# Mutating an antibody Fv against a DNA-binding protein

The target is a DNA-binding protein: MDSVMQQFSDWLKGTIKETLNKLLEIERDDGYNELMNATETCKFLGVDYSTFQKYRYSDDFPKELPAKRWSKRAIKKWLENQI

The starting Fv, numbered sequentially along each chain: VH: EVQLVESGGGLVQPGGSLRLSCATSGFTFSDYEMSWVRQPPGKALEWLGFINDKALGYTTEYSASVKGRFSISRDNSQSILYLQMNTLRAEDSATYYCARESDESHSLDYWGQGTSVTVSS VL: DIVMTQSPSSLAVSAGEKVTMSCKSSQSLYALMRRGNGLAWYQQKPGQSPKLLIYWASNRESGVPDRFTGSGSGTDFTLTINGVQAEDLAVYYCKQYMYEPTFGGGTKLELK

Co-folded model of the target and the binder:
Amino acid sequence: MDSVMQQFSDWLKGTIKETLNKLLEIERDDGYNELMNATETCKFLGVDYSTFQKYRYSDDFPKELPAKRWSKRAIKKWLENQI
Amino acid sequence: EVQLVESGGGLVQPGGSLRLSCATSGFTFSDYEMSWVRQPPGKALEWLGFINDKALGYTTEYSASVKGRFSISRDNSQSILYLQMNTLRAEDSATYYCARESDESHSLDYWGQGTSVTVSS
Amino acid sequence: DIVMTQSPSSLAVSAGEKVTMSCKSSQSLYALMRRGNGLAWYQQKPGQSPKLLIYWASNRESGVPDRFTGSGSGTDFTLTINGVQAEDLAVYYCKQYMYEPTFGGGTKLELK
């Protein structure tokens, strides 16, 4: 009786933990490429084109990479510095 | 009163060049982002590009359709906006408008009357 | 490439009628940090340059009559004219500015 209840309890905890880990992995995937073009960057930042172009040419904004790309990691770091 | 007046349109051969001017008055020109927009006869409007204000060092961006052939510049001492058009094609035939972007709306709140460009052999 | 689709391409109404016209974008125009949609409506009367009517989807530009109402969000937008007047004869363009700006093909309003 006690052994069977313990096995069930352990199985239940393991199942909940695995479900939580899947949800955390989903929350980590924001659906954006690591290298973003202007359109993807506007969408990621949540700003319109005119605002993005003003950010893009400010002194502290991440530098444009070849083929007009911006690093998502660099953008995230820049956002943290604006808060 | 805010006024924008385009000039410099005309007839040009394919492969030719033309410079359009937009004389502005009634506002502090250097504080405003400015755009060029065109409209082929009987067709929809097409945004061509813009030039930033003084705070952003007057940087420019262009639509894919004209990038590399057109360049936007400004003379802030005379309050004149320019569009340099090179390697002109028949599909560049249109009325060309200059327009001012509002800081509040991020939209084109004042437009000139337009100047006509015809590219034909 | 953000495609803006306007419908109908033209319509004819009697003075005093209510008119709606549609503008649909190929992607959402919502700008989270602005809490608004990057969509504007322009009016172009015959032989004239365009005039700004509506910005951020629903805000009337100064001097625009209150019969003009912009609505919608995301990908679907509507311009409504409550009680059309003779001077409203024009082509109406939507323009998105969430991304590299693009205009719709226009809706031509005619009076019967």
């Amino acid at each position: 009786m006690d052994s069977v209840m313990q096995q069930f309890s352990d199985w239940l905890k393991g199942t909940i933990k695995e479900t939580l880990n899947k949800l955390l992995e989903i929350e980590r995937d924001d659906g954006y490429n690591e290298l973003m073009n202007a359109t993807e960057t506007c969408k990621f930042l949540g700003v319109d084109y005119s605002t993005f172009q003003k950010y893009r040419y400010s002194d502290d904004f991440p530098k444009e990479l070849p083929a007009k790309r911006w690093s998502k990691r660099a953008i995230k770091k820049w956002l943290e510095n604006q808060i | 009163e805010v006024q924008l007046v385009e000039s410099g349109g005309g007839l040009v051969q394919p492969g030719g060049s033309l410079r359009l001017s937009c004389a502005t008055s009634g506002f502090t020109f250097s504080d405003y982002e400015m755009s060029w927009v065109r409209q082929p006869p009987g067709k929809a409007l097409e945004w061509l590009g813009f030039i930033n204000d003084k705070a952003l060092g007057y940087t420019t961006e262009y639509s894919a359709s004209v990038k590399g052939r057109f360049s936007i510049s400004r003379d802030n001492s005379q309050s004149i906006l320019y569009l340099q058009m090179n390697t002109l094609r028949a599909e560049d035939s249109a009325t060309y408008y200059c327009a001012r972007e509002s800081d509040e709306s991020h939209s084109l709140d004042y437009w000139g009357q337009g100047t006509s460009v015809t590219v034909s052999s | 490439d953000i495609v803006m689709t306007q419908s109908p391409s033209s319509l004819a109404v009697s003075a005093g009628e209510k008119v709606t016209m549609s503008c649909k974008s190929s992607q959402s125009l919502y700008a989270l940090m602005r809490r608004g949609n990057g969509l504007a409506w322009y009016q172009q009367k015959p032989g004239q340059s365009p005039k700004l009517l509506i910005y951020w989807a629903s805000n009337r530009e100064s001097g625009v009559p209150d019969r003009f109402t912009g609505s919608g969000s995301g990908t679907d937008f509507t311009l409504t004219i409550n009680g059309v007047q003779a001077e409203d004869l024009a082509v109406y363009y939507c323009k998105q500015y969430m991304y590299e700006p693009t205009f719709g093909g226009g809706t031509k309003l005619e009076l019967k």

Every structure here is a model, and every verdict on binding is a prediction drawn from it rather than a measurement.

## 1. Light-chain Y99K

There is reason to expect that light-chain Y99K makes binding much weaker. In the starting design, our first incumbent, Tyr99 of CDR-L3 lies against the target's Thr39, Cys42 and Lys43. The candidate cannot be placed reliably, but lysine plausibly fails by removing a broad ring and bringing positive charge near the target's Lys43.

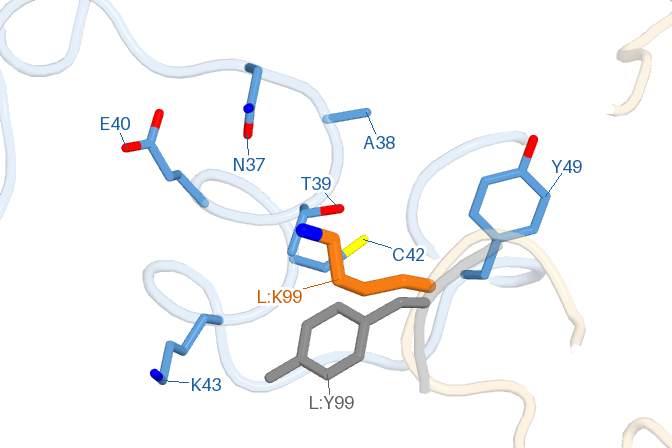
Light-chain Y99K overlaid on the incumbent's pose near target Thr39, Cys42 and Lys43, with the old side chain gray, the new one orange and target residues blue. Each close-up shows one of several predicted models, with close polar atoms joined by dashes; some don't hold up in repeat predictions, and the text doesn't count them.

## 2. Light-chain M33F

With light-chain M33F, binding drops, per the model. Met33 of CDR-L1 touches the target's Gly46 and Val47 and makes a backbone-to-backbone hydrogen bond with that glycine. The candidate's pose is uncertain, though a rigid ring may fit this target loop less well than flexible methionine.

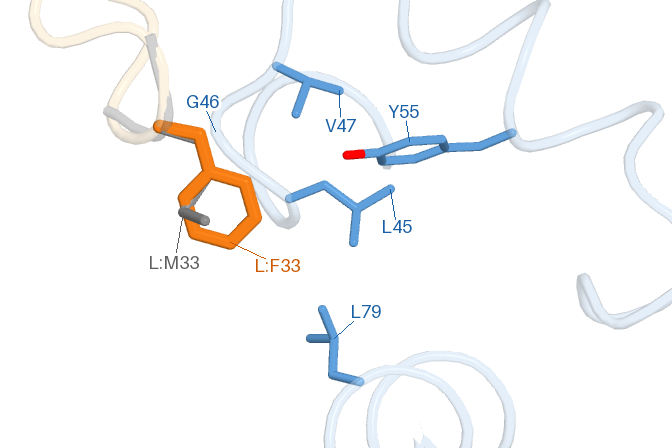
Light-chain M33F overlaid on the incumbent's pose near target Gly46 and Val47.

## 3. Light-chain A31W and P101L

If light-chain A31W and P101L were made, binding would probably be badly compromised. Ala31 of CDR-L1 meets the target's Val47, while Pro101 of CDR-L3 rests on the target's Tyr49. No dependable pose emerges. Tryptophan may crowd the interface, and losing proline may loosen the loop, but the pair hides each contribution.

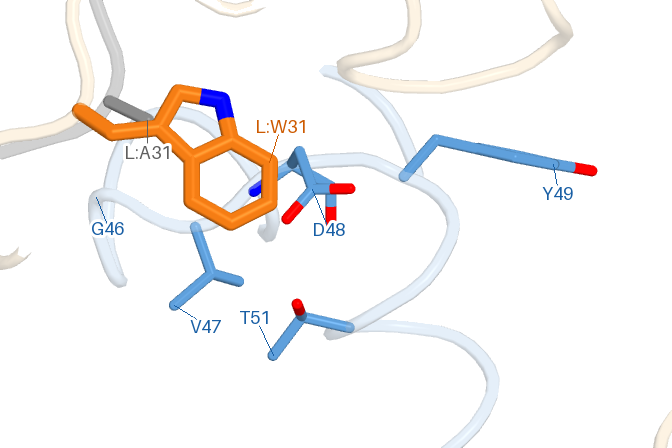
Light-chain A31W overlaid on the incumbent's pose near target Val47 and Asp48.

## 4. Light-chain A31T

Scoring light-chain A31T suggests poorer binding. Even this modest enlargement of the alanine facing the target's Val47 leaves the complex poorly defined. Threonine adds a branch and a hydroxyl, so we infer that the site prefers something small and nonpolar.

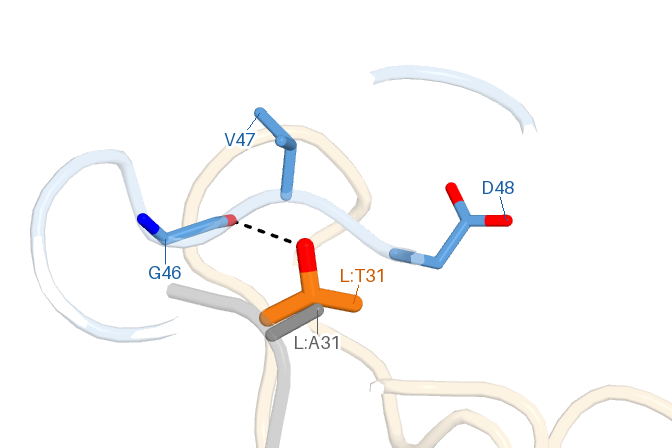
Light-chain A31T beside target Gly46, Val47 and Asp48.

## 5. Light-chain Y99F

Our calculations indicate that light-chain Y99F favors complex formation, and this candidate becomes the incumbent. Phenylalanine keeps tyrosine's contacts with the target's Thr39, Cys42 and Lys43, so the contacts alone do not explain the gain. Together with the lysine result, it suggests that the ring is what matters, while the hydroxyl may be costly to take out of water.

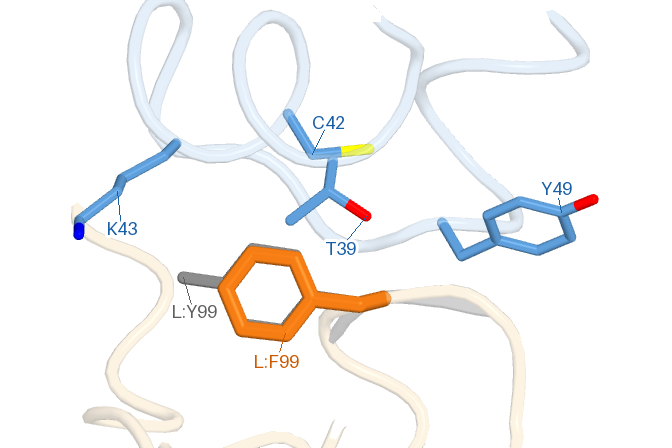
Light-chain Y99F near target Thr39, Cys42 and Lys43, with the old binder laid onto the new pose.

## 6. Light-chain L32R

We can expect light-chain L32R to make binding stronger, and it is carried forward. Leu32 of CDR-L1 touches the target's Lys22 and shares a backbone hydrogen bond with the target's Gly46. Arginine gives up the lysine contact, keeps that bond, settles against the glycine and adds hydrogen bonds to the backbone of target Lys43 and Phe44. These residues lie near the end of a helix, where exposed carbonyls should suit a positively charged donor.

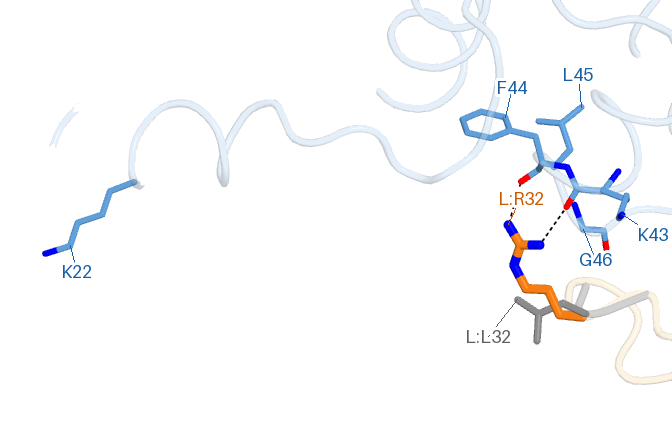
Light-chain L32R near target Lys22, Lys43, Phe44 and Gly46.

## 7. Heavy-chain N52F

With heavy-chain N52F, modeled binding holds steady, so the incumbent stays. Asn52 of CDR-H2 only grazes the target's Gln53 and Tyr57, whereas phenylalanine lies against both and reaches the target's Lys54. Elsewhere, light-chain Met98 gains contact with target Cys42, but heavy-chain Glu61 loses a salt bridge to target Lys68. The gains and the loss may cancel.

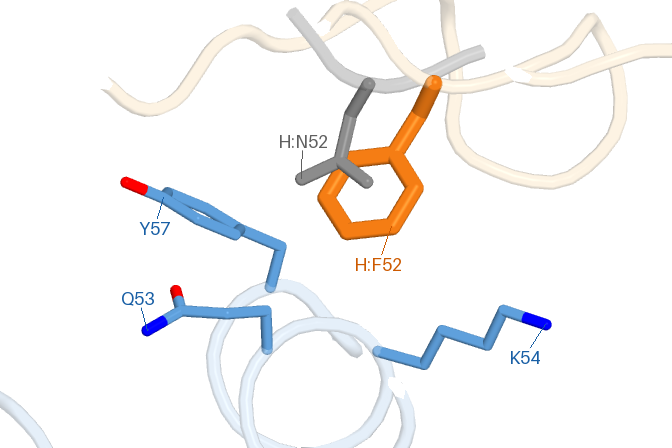
Heavy-chain N52F beside target Gln53, Lys54 and Tyr57.

## 8. Heavy-chain L56D and light-chain R32N

Were heavy-chain L56D and light-chain R32N made together, binding would probably suffer severely. Leu56 of CDR-H2 covers the target's Lys54 and Tyr57, and aspartate offers little nonpolar surface in its place. Asparagine is probably too short for the helix-end bonds of light-chain Arg32. Without a trustworthy pose, either explanation remains tentative.

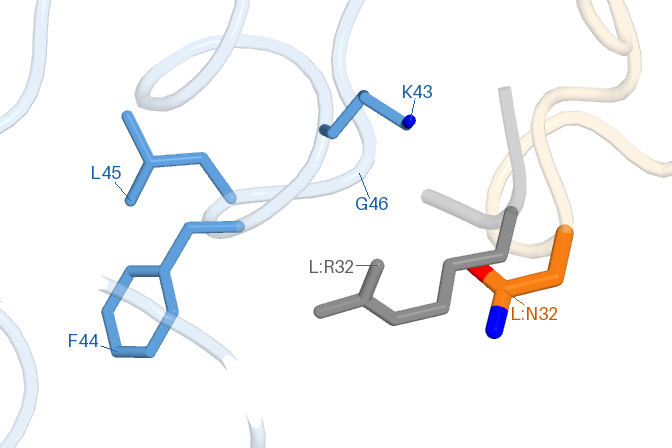
Light-chain R32N overlaid on the incumbent's pose near target Lys43, Phe44 and Gly46.

## 9. Light-chain M33L and E100W

Evaluating light-chain M33L with E100W suggests far poorer binding. Met33 lines the target's Gly46 and Val47, and Glu100 of CDR-L3 touches the target's Tyr49. The model finds no convincing arrangement for the candidate. Leucine's branching, tryptophan's bulk or both could be responsible.

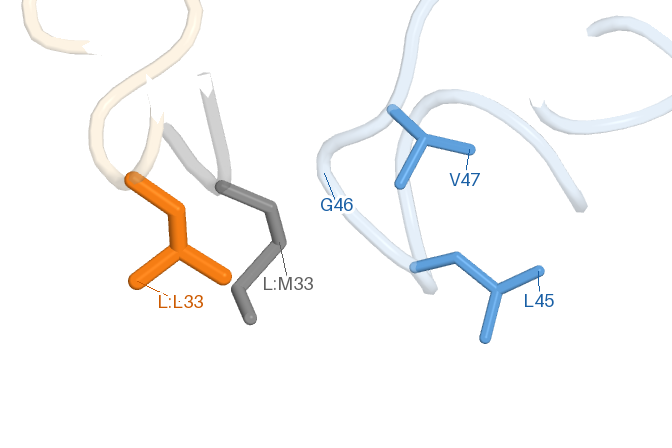
Light-chain M33L overlaid on the incumbent's pose near target Leu45, Gly46 and Val47.

## 10. Heavy-chain L56I and light-chain M98F

Our calculations indicate that heavy-chain L56I with light-chain M98F strongly disfavors complex formation. Met98 of CDR-L3 fits against the target's Val47 and Asp48, and its backbone hydrogen-bonds to that of target Tyr49. The candidate's placement is unresolved. Isoleucine is a conservative replacement beside target Lys54 and Tyr57, so the ring is the likelier cause, although it is not tested alone.

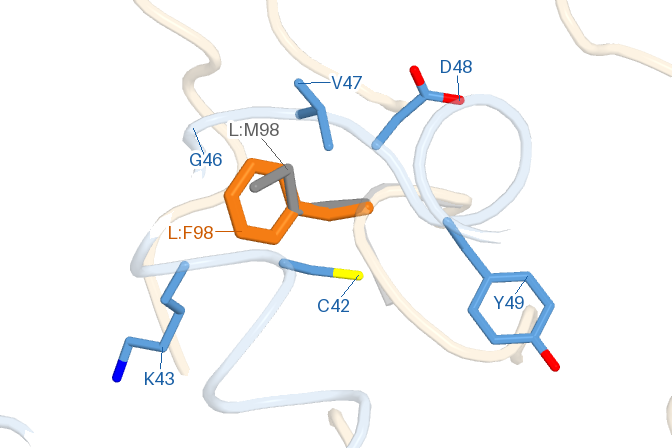
Light-chain M98F overlaid on the incumbent's pose near target Val47, Asp48 and Tyr49.

## 11. Heavy-chain L56F and light-chain R32N

There is reason to expect that heavy-chain L56F with light-chain R32N makes binding weaker. Phenylalanine retains contact with the target's Lys54 but loses its Tyr57. Asparagine keeps only the backbone bond to target Gly46, giving up the bonds to target Lys43 and Phe44. Candidate 8 also carries R32N and fares worse, suggesting that heavy-chain position 56 tolerates a nonpolar ring better than a small acid.

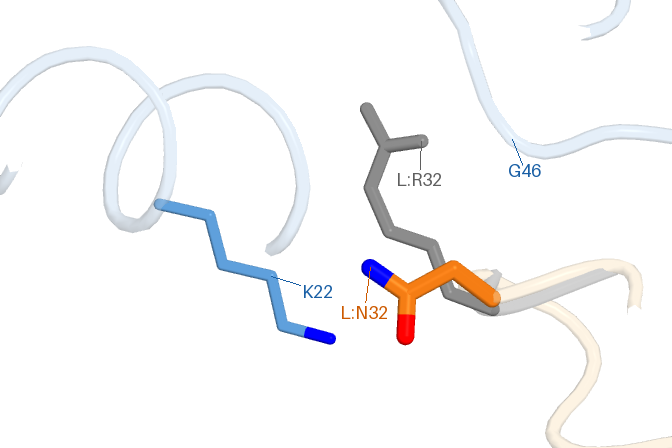
Light-chain R32N near target Lys22 and Gly46, with the old binder laid onto the new pose.

## 12. Heavy-chain L56I and light-chain R34D

With heavy-chain L56I and light-chain R34D, binding rises, per the model, and both mutations join the incumbent. Isoleucine preserves leucine's contacts with the target's Lys54 and Tyr57. Arg34 of CDR-L1 merely brushes the target's Gly46 and Asp48, while its replacement sits close to that aspartate, normally an unfavorable pairing of charges. Heavy-chain His106 also shifts its packing from target Ser50 to target Asp48. These contacts do not clearly explain the gain, and neither mutation can take sole credit.

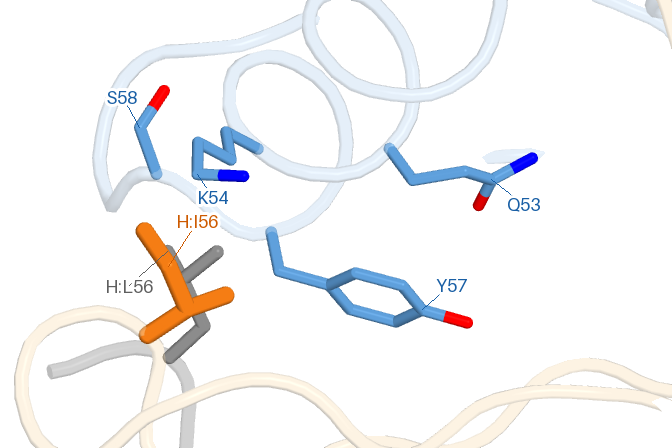
Heavy-chain L56I beside target Gln53, Lys54 and Tyr57.

## 13. Heavy-chain E101M

If heavy-chain E101M were made, binding would probably be about the same, and the incumbent stands. Glu101 of CDR-H3 hydrogen-bonds to the target's Ser50, which methionine scarcely reaches. Meanwhile, heavy-chain Ile56 picks up target Phe8, and light-chain Met33 picks up target Glu18 and Thr19. These contacts may offset the lost bond, or removing the negative charge may itself compensate.

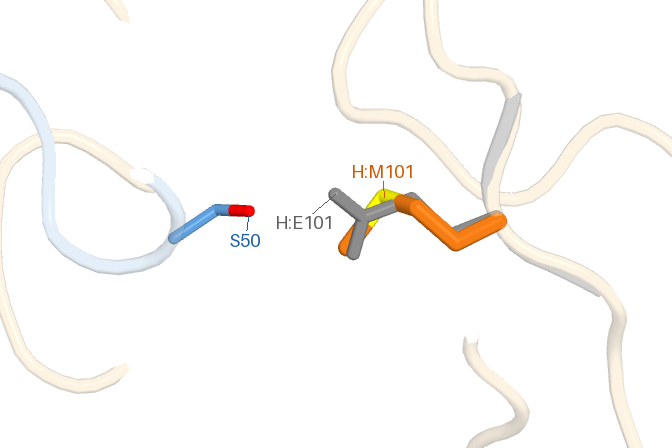
Heavy-chain E101M near target Ser50, with the old binder laid onto the new pose.

## 14. Heavy-chain H106G and light-chain M98S

Scoring heavy-chain H106G with light-chain M98S suggests much poorer binding. His106 of CDR-H3 both hydrogen-bonds to and leans on the target's Asp48, while light-chain Met98 covers the target's Val47 and Asp48. No reliable complex results. Shrinking both side chains probably strips this target loop of support from two sides.

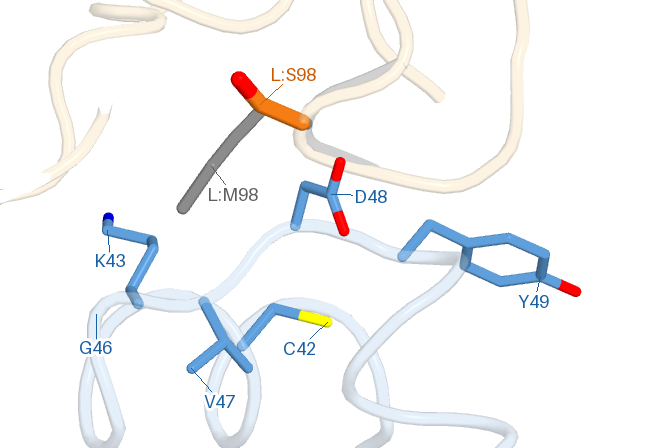
Light-chain M98S overlaid on the incumbent's pose near target Val47, Asp48 and Tyr49.

## 15. Heavy-chain E101Q and D103S

Our calculations indicate that heavy-chain E101Q with D103S favors complex formation, and both are kept. Glutamine preserves the hydrogen bond to the target's Ser50, while position 103 makes no lasting target contact before or after. In CDR-H2, heavy-chain Asn52 gains a hydrogen bond and Asp53 a salt bridge, both to target Lys54. Removing two negative charges from CDR-H3 may ease its approach near target Asp48, but the two effects cannot be separated.

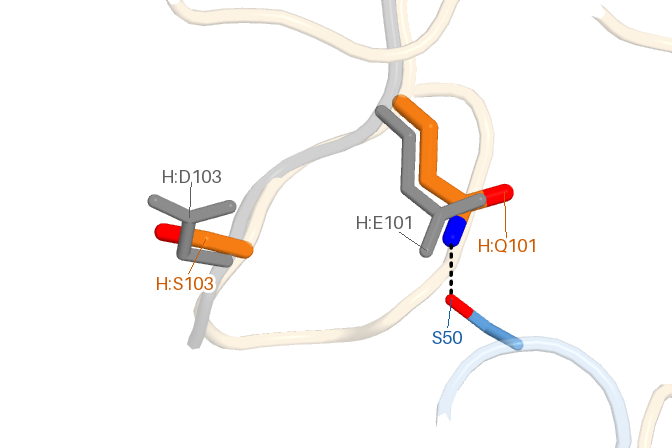
Heavy-chain E101Q and D103S, shown with target Ser50.

## 16. Light-chain N37D

We can expect light-chain N37D to make binding neither stronger nor weaker, so it is not kept. Neither asparagine nor aspartate at this CDR-L1 position holds a contact with the target, which fits the indifference to charge.

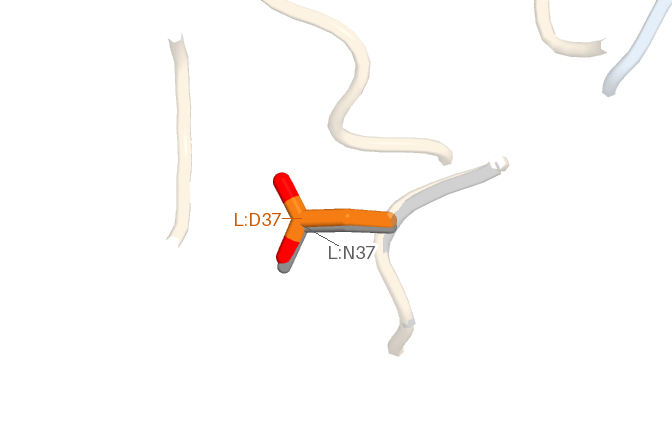
Light-chain N37D, with no target residue close enough to draw.

## 17. Heavy-chain T59N

With heavy-chain T59N, predicted binding stays level, and the incumbent remains. Threonine and asparagine at this CDR-H2 position both rest against the target's Tyr57, so either small polar side chain seems adequate. A new hydrogen bond from light-chain Asp34 to the backbone of target Asp48 brings no evident benefit.

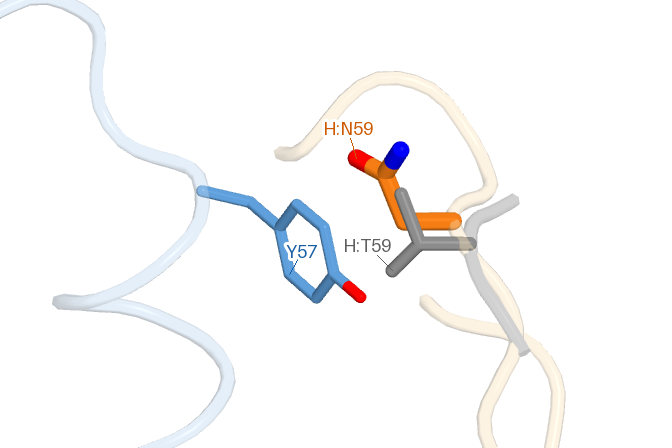
Heavy-chain T59N beside target Tyr57.

## The final design

The best design is candidate 15, carrying light-chain L32R, R34D and Y99F and heavy-chain L56I, E101Q and D103S. It is predicted to bind far better than the start, although its modeled interface is only moderately certain.

Its sequence is: VH: EVQLVESGGGLVQPGGSLRLSCATSGFTFSDYEMSWVRQPPGKALEWLGFINDKAIGYTTEYSASVKGRFSISRDNSQSILYLQMNTLRAEDSATYYCARQSSESHSLDYWGQGTSVTVSS VL: DIVMTQSPSSLAVSAGEKVTMSCKSSQSLYARMDRGNGLAWYQQKPGQSPKLLIYWASNRESGVPDRFTGSGSGTDFTLTINGVQAEDLAVYYCKQYMFEPTFGGGTKLELK

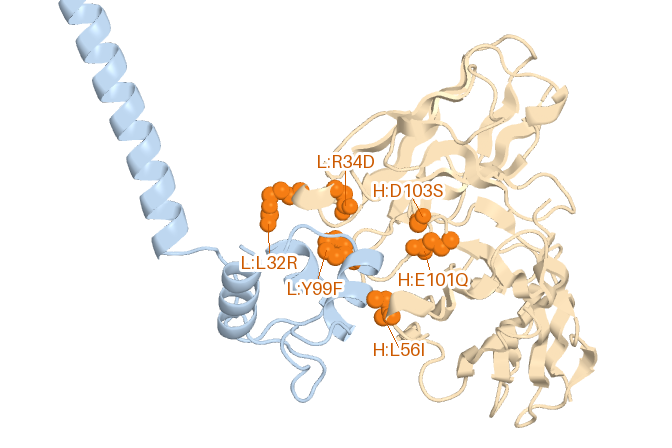
The whole final complex, with the target pale blue, the binder pale orange and the side chains that differ from the start as orange spheres.

## What this target wants

The predictions favor a binder that grips the target's Gly46–Asp48 loop and both flanking helices. Backbone hydrogen bonds anchor light-chain Arg32 and Met33 to target Gly46, and light-chain Tyr97 and Met98 to target Tyr49. Around that loop, the models prefer a small alanine at light-chain 31 and flexible methionines at 33 and 98, with heavy-chain His106 bonding to target Asp48.

On the preceding helix, they favor phenylalanine at light-chain 99 against target Thr39, Cys42 and Lys43, and arginine at light-chain 32 for the exposed carbonyls. On the following helix, they favor an aliphatic side chain at heavy-chain 56 and a less acidic CDR-H3 that still bonds to target Ser50. Heavy-chain Trp47 and Phe50 against target Tyr49, and the salt bridges from heavy-chain Glu33 to target Lys54 and Glu61 to target Arg56, appear in both the first and final models but are untested.

The predictions argue against lysine at light-chain 99 and larger side chains at light-chain 31 or 33. Evidence from paired mutations also cautions against an acid at heavy-chain 56, shortening light-chain Arg32, and replacing light-chain Met98 with either a ring or a small polar residue.